The target is a carrier domain-containing protein from Verrucomicrobiota.

Target sequence: MTTPTKGKTETVRRLILATLPEATGDNPPIFGAGAPLDSLGLVNFLADLEYRLTEELGREIVLASDRAMSQGRSPFRDVASLTDYIVELLAE

Starting nanobody, numbered sequentially along the chain: EVQLVESGGGLVQTGDSLRLSCAASGSTLIILLMAWFRQAPGKQRELVARVTYLGRISYADFAKVRFTISRDTAKQTVYLQMSSLRPEDTAVYYCAVMLADGSYWGQGTQVTVSS

This is the structural model for those sequences.
């Protein structure tokens, strides 16, 4: 079943926020200056999020992908960047 | 600053094996992904193999049978065992790592496979 891009974006954003329940605002930070997670926290967050995405979408998702290496900025800095990255991963 | 040091390249004959190593240093951040890429003269850089922090491995089609990637997490080191080498494997092989803050690349190591 294919989710429309807008619905897919909203689903991905919801799952990210569910994995980061203390996050507030339109674009909560995840990692970096002023953000809630350190490096180990990010690893645990990504593992939990992969599990949630797999369960919700019915397909295996690997967030630490070589596709992130082609981007100019880390996709893990904030919710908006991570949402866009995951939507791109799902587009095939 | 993250530094990546590749080693193990060289000139070999068709059918030979080589083991590439790449040691990462200079950051306290956890490495999310370690990968090998290669670039032959006049061609685009291409993925050879990758391994994630959870141990998930993926190979390019050309590497599936003949190459093996492995990781020593304690040493922050990734390896590429290349077997049954062919002249078309001639390239500069690059180590790359992904951290939470971005990606970092080694200077590359030359692998040359003669007939």
């Amino acid at each position: 079943m294919t989710t429309p891009t807008k619905g897919k974006t909203e689903t991905v954003r919801r799952l990210i926020l569910a994995t980061l329940p203390e996050a507030t605002g339109d674009n909560p930070p995840i990692f970096g200056a002023g953000a809630p997670l350190d490096s180990l926290g990010l690893v645990n967050f990504l593992a939990d999020l992969e599990y949630r995405l797999t369960e919700e979408l019915g397909r295996e998702i690997v967030l630490a992908s070589d596709r992130a290496m082609s981007q100019g900025r880390s996709p893990f800095r904030d919710v908006a960047s991570l949402t866009d990255y995951i939507v791109e991963l799902l587009a095939e | 600053e993250v530094q990546l040091v590749e080693s193990g390249g060289g000139l070999v004959q068709t059918g030979d094996s080589l083991r590439l190593s790449c040691a990462a240093s200079g950051s306290t951040l956890i490495i999310l992904l370690m990968a090998w890429f290669r670039q032959a003269p006049g061609k685009q850089r291409e993925l050879v193999a990758r391994v994630t922090y959870l141990g998930r491995i993926s190979y390019a089609d050309f590497a599936k049978v003949r190459f093996t990637i492995s990781r020593d997490t304690a040493k922050q080191t990734v390896y590429l065992q290349m077997s049954s080498l062919r002249p078309e494997d001639t390239a500069v092989y690059y180590c790359a790592v992904m951290l939470a803050d971005g990606s970092y690349w080694g200077q590359g190591t030359q692998v040359t496979v003669s007939s």

All structures and binding outcomes described here are computed predictions, and none has been measured experimentally.

## Trial 1: L54→W

Relative to the starting design, L54→W in the binder's CDR2 is predicted to bind better. The leucine only grazes target E50, whereas the tryptophan lies against V43 and L46 on a target helix. The larger ring probably helps by covering hydrophobic surface that leucine leaves unused. Binder R50 also gains a hydrogen bond to target S65, while binder T52 and Y53 lose touch with target A64. This variant becomes the template, the design on which further changes are made.

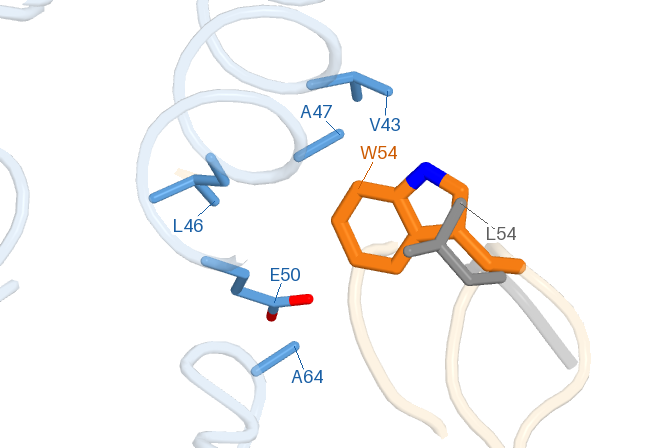
L54→W near target V43, L46, A47 and E50, with the old side chain in gray, the new one in orange and target residues in blue. The close-ups each come from a single predicted structure, whose polar contacts are dashed; the text counts only contacts that most of the models share.

## Trial 2: S103→E

With S103→E in CDR3, predicted binding goes down. Both side chains touch target M69. Binder T52 regains target A64, but binder R50 loses its hydrogen bond to target S65. A longer, charged side chain may be poorly accommodated beside the nonpolar methionine, and S103 is retained.

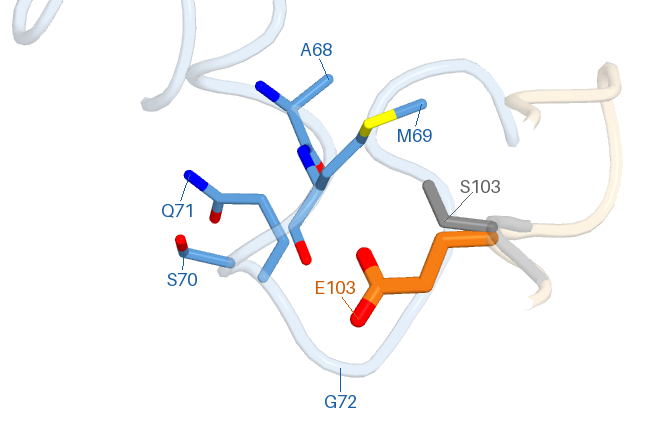
S103→E beside target A68, M69 and S70.

## Trial 3: R50→P and Y53→L

The CDR2 pair R50→P and Y53→L is computed to be unfavorable for binding. The arginine forms a salt bridge with target D66 and a hydrogen bond to S65; proline can make neither and only brushes D66. Leucine at 53 keeps the tyrosine's contact with target V43, but binder L32 and W54 both lose target L46. The missing polar interactions are a plausible cause, although this trial cannot separate the two changes. Neither is kept.

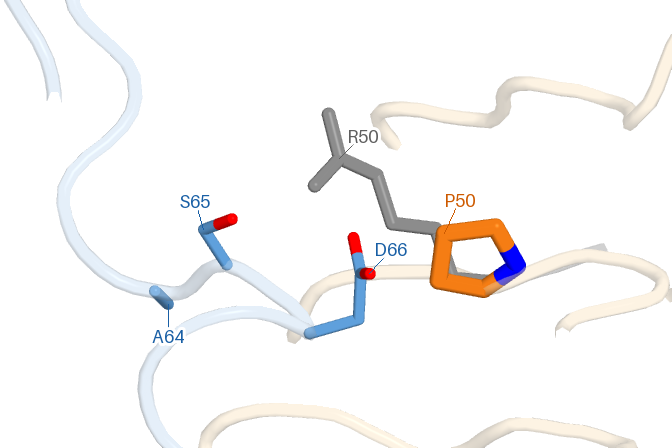
R50→P next to target A64, S65 and D66.

## Trial 4: L33→D

L33→D in CDR1 ranks as a large loss in predicted binding. The leucine rests against target S65, D66 and M69, while the aspartate variant cannot be placed reliably on the target. The change probably strips nonpolar cover from M69 and brings a negative charge close to the acidic D66. The template is unchanged.

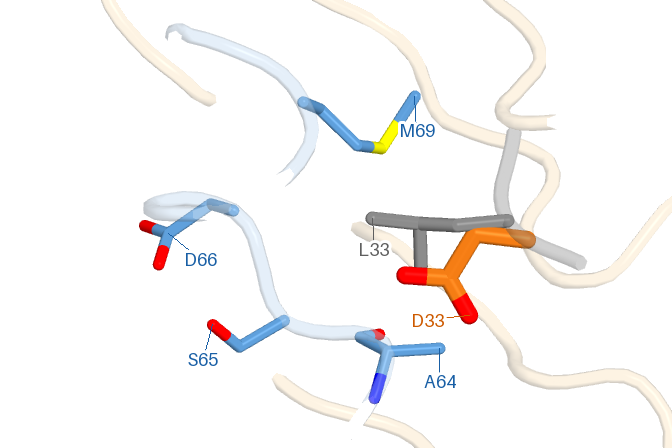
L33→D with target A64, S65, D66 and M69.

## Trial 5: L29→F and L32→K

The binder bearing L29→F and L32→K in CDR1 is expected to engage the target far less tightly than the template does. In the template, L29 only skims target F31 and S39, whereas L32 sits against the hydrophobic L46 and F76. The variant has no dependable modelled position, so its contacts are unknown. Burying a charged lysine seems the likelier problem, but the phenylalanine may contribute. Both are discarded.

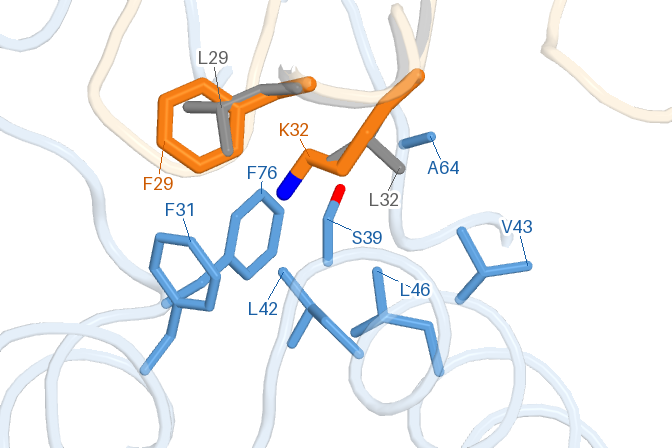
L29→F and L32→K, laid onto the earlier design's pose, among target F31, S39, L46 and F76.

## Trial 6: A100→G

Relative to the template, A100→G in CDR3 is predicted to bind better. The alanine touches target F31 and makes a backbone hydrogen bond to S74, both in target loops. Glycine gives up the F31 contact and keeps the hydrogen bond. The contacts do not explain the gain, though glycine's wider range of backbone angles may let the loop settle with less strain. G100 joins W54 in the template.

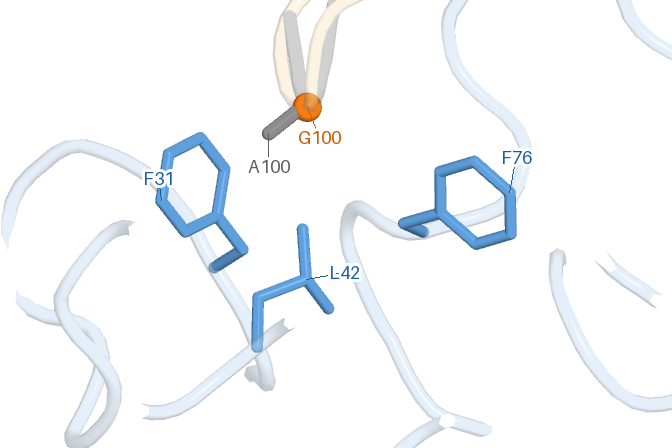
A100→G near target F31, L42 and F76.

## Trial 7: T52→G

Modelled binding falls with T52→G in CDR2. In the current template the threonine touches target A64, whereas glycine makes no consistent contact, and binder W54 also loses target L46. This suggests that T52 both fills space at the interface and helps to position the nearby tryptophan. The threonine stays.

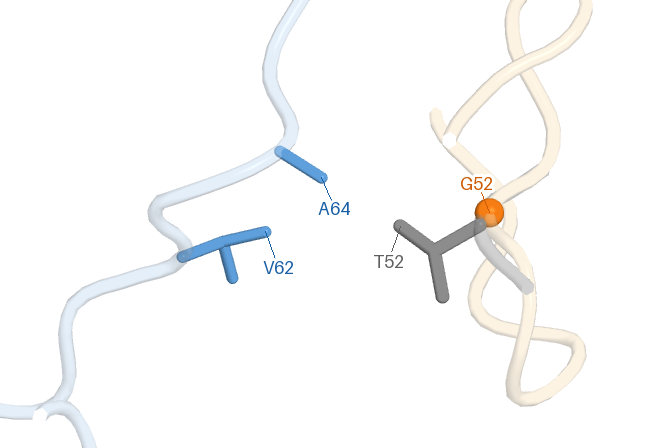
T52→G beside target V62 and A64.

## Trial 8: S103→Y

S103→Y in CDR3 has an unfavorable predicted effect on binding. The tyrosine touches target M69 as the serine does, but binder L33, A35 and M98 all lose that residue. The ring appears to disturb the group of side chains around the methionine. Together with the glutamate result, this points to limited room at position 103, and the change is dropped.

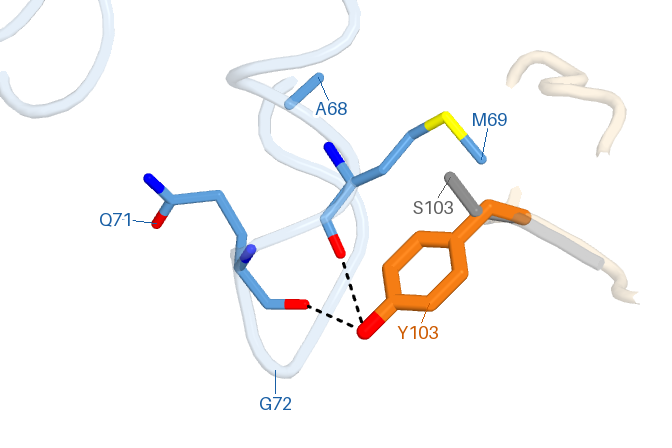
S103→Y near target A68, M69, Q71 and G72.

## Trial 9: Y53→W and S103→I

Y53→W in CDR2 with S103→I in CDR3 counts as a large setback for predicted binding. Position 53 still touches target V43 and position 103 still touches target M69, so the contacts offer no explanation. A branched isoleucine could crowd position 103, in line with the earlier trials there, but the larger ring at 53 could also be responsible. Neither is carried forward.

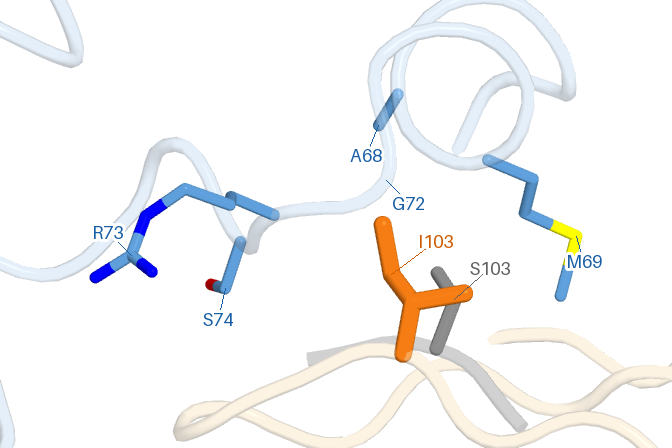
S103→I near target A68, M69, G72 and S74.

## Trial 10: S103→A

The binder bearing S103→A is expected to engage the target about as tightly as the template does. Alanine preserves the contact with target M69, so the serine hydroxyl appears dispensable. Since every larger residue tried here belongs to a poorer variant, small size is probably what matters. The template keeps S103.

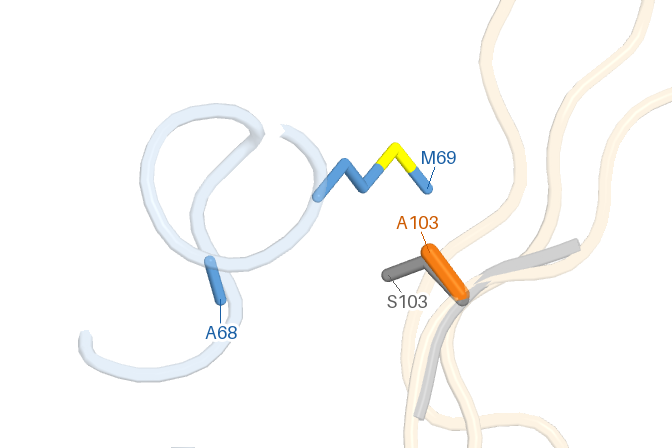
S103→A beside target A68 and M69.

## Trial 11: Y53→L

Compared with the template, Y53→L alone is predicted to bind worse. Leucine still reaches target V43, but CDR1 loosens: binder L29 loses target F31, and binder I30 loses both target V43 and its backbone hydrogen bond to S39. The tyrosine may therefore support the neighboring loop, and it is retained. The result also means that the decline in trial 3 cannot be assigned to proline alone.

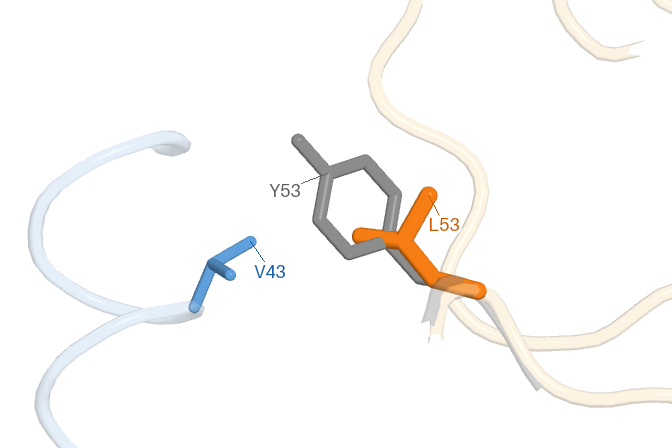
Y53→L against target V43.

## Trial 12: L33→M and M98→L

With L33→M in CDR1 and M98→L in CDR3, computed binding goes up. Position 33 keeps target A64 and M69 and trades S65 for D66. Position 98 keeps target A64, A68 and F76 but releases M69, as does binder A35. Both positions remain hydrophobic, so the gain may come from a better fit when the flexible methionine and the branched leucine exchange places. Neither change can be credited separately, and both enter the template.

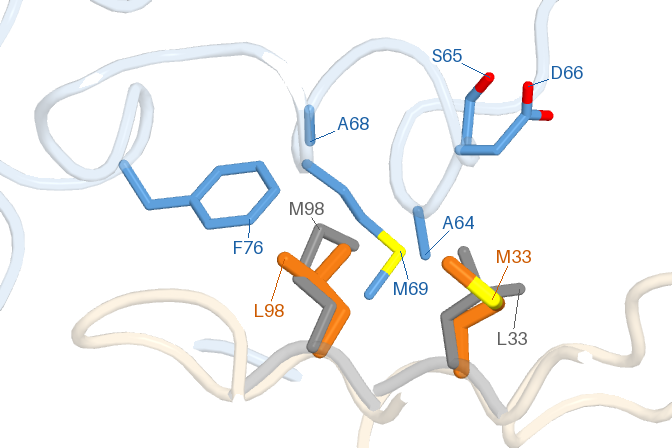
L33→M and M98→L among target A64, D66, A68, M69 and F76.

## Trial 13: R56→D

R56→D in CDR2 has essentially no effect on predicted binding. The arginine forms a salt bridge with target E60, whereas the aspartate merely grazes target V62, and binder W54 loses target A47. That a charge reversal is tolerated suggests the salt bridge contributes little, perhaps because water competes for both partners. R56 remains in the template.

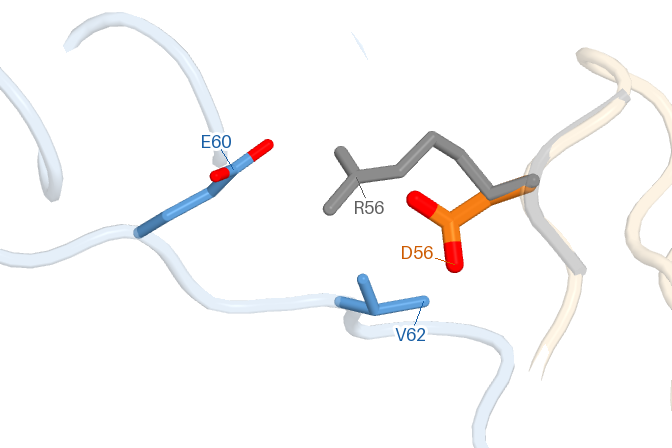
R56→D near target E60 and V62.

## Trial 14: I30→W

I30→W in CDR1 comes out as a loss for modelled binding. Tryptophan covers the same helical target residues as isoleucine, S39, L40 and V43, but the backbone hydrogen bond to S39 disappears. New contacts, from binder L98 to target M69 and from binder D101 to target R77 through a backbone hydrogen bond, do not compensate. The bulky ring may push the binder's backbone away from S39, and I30 is kept.

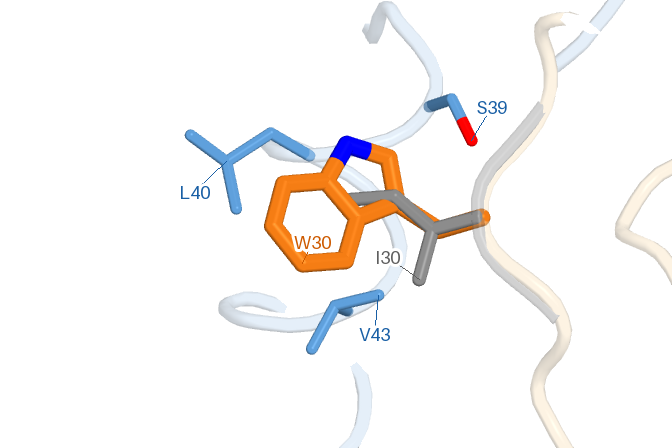
I30→W against target S39, L40 and V43.

## Trial 15: M33→L and D101→F

The binder bearing M33→L in CDR1 and D101→F in CDR3 is predicted to hold the target less tightly than the template does. Leucine adds target S65 to the methionine's contacts, and phenylalanine settles on target F31 and G32, where aspartate only skims F31 and S74. Binder A35 and L98 regain target M69, and binder R50 regains its hydrogen bond to target S65.

Against these gains, binder L29 loses target F31, binder I30 loses its hydrogen bond to target S39, and binder T52 loses target A64. The phenylalanine may displace L29, but the reversion at 33 could also matter. Neither change is adopted.

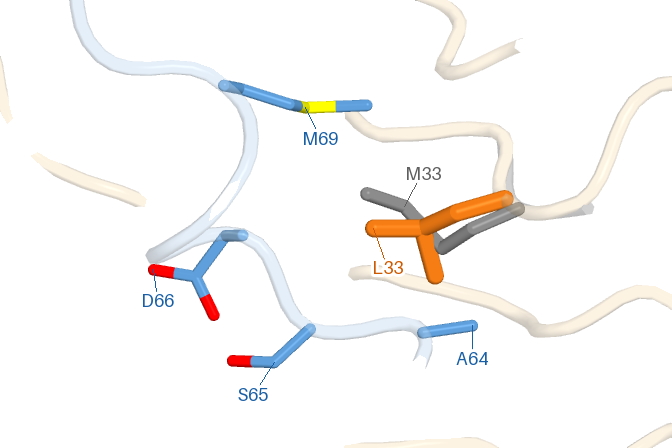
M33→L with target A64, S65, D66 and M69.

## Trial 16: L29→V and G100→K

Relative to the template, L29→V in CDR1 with G100→K in CDR3 is expected to bind far worse. The shorter valine loses the leucine's hold on target F31 and S39. Lysine keeps the backbone hydrogen bond to target S74, reaches F31 and L42, and forms a hydrogen bond to S39, while binder I30 loses its own bond to that serine. Lysine may be intruding on the CDR1 site and placing a charge against hydrophobic residues, although its effect is not isolated. The template stands.

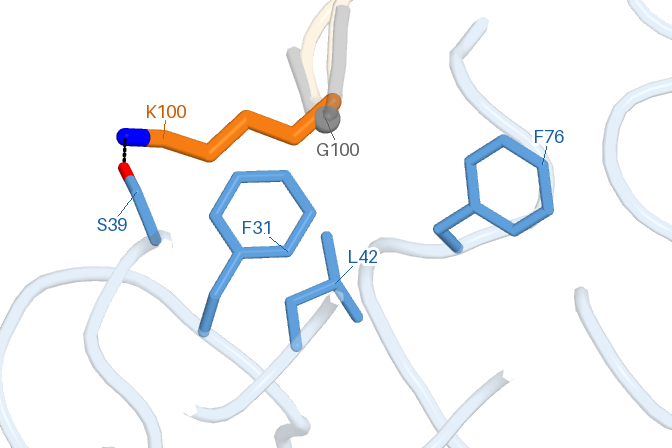
G100→K among target F31, S39, L42 and F76.

## Trial 17: D101→A and G102→L

Predicted binding drops sharply with D101→A and G102→L in CDR3. Alanine makes firmer contact with target F31 than aspartate does, but leucine finds no lasting partner where glycine brushes target S74. Binder L29 loses target F31, and framework residue F37 of the binder loses target M69. Replacing the glycine may distort the loop, though either change could be at fault. Both are rejected.

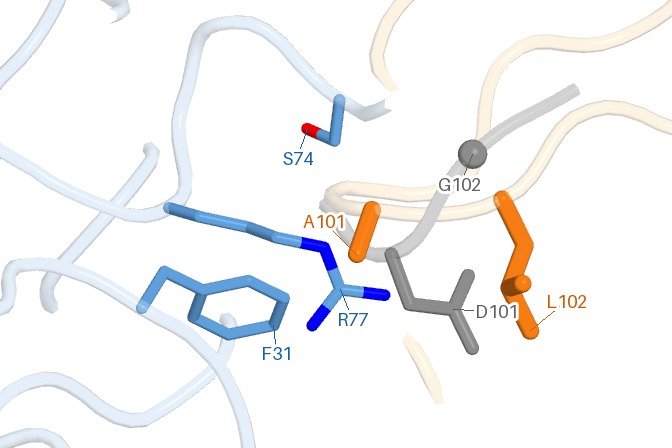
D101→A and G102→L near target F31, S74 and R77.

## What the predictions favor

The best design is that of trial 12, carrying L33→M, L54→W, M98→L and A100→G. It is predicted to bind far better than the starting nanobody, and its interface is modelled with confidence.

Final sequence: EVQLVESGGGLVQTGDSLRLSCAASGSTLIILMMAWFRQAPGKQRELVARVTYWGRISYADFAKVRFTISRDTAKQTVYLQMSSLRPEDTAVYYCAVLLGDGSYWGQGTQVTVSS

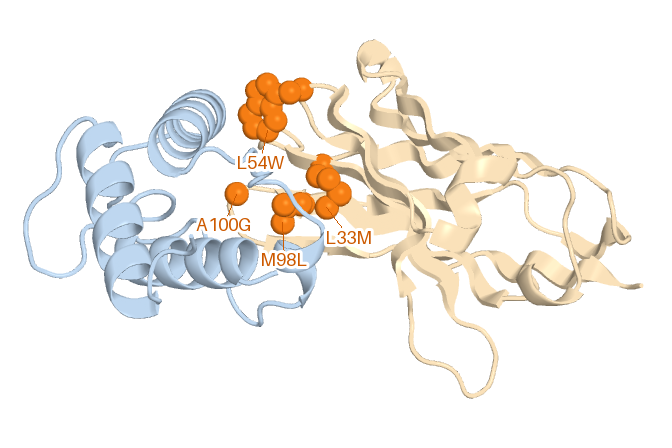
The final complex, with the target in pale blue, the binder in pale orange and the side chains that differ from the start as orange spheres.

The predictions favor a largely hydrophobic binder surface over two target patches. On the helix carrying target L40, V43, L46 and A47, they favor tryptophan at binder position 54, supported by I30, L32, Y53 and probably T52. Around target A64, A68, M69 and F76, they favor M33 paired with L98, and a small serine or alanine at 103. Binder F37, A96 and W105 complete the surround of target M69.

The favored design also retains binder L29 against target F31, backbone hydrogen bonds from binder I30 to target S39 and from binder G100 to target S74, and a salt bridge between binder R50 and target D66. The salt bridge from binder R56 appears optional.

The models disfavor aspartate at binder position 33, bulk at 30 or 103, and trimming T52 or Y53. Paired changes also counsel caution over lysine at 32 or 100, proline at 50 and alterations to D101 and G102. Added contacts seem to bring no predicted benefit when they come at the cost of CDR1's hold on target F31 and S39.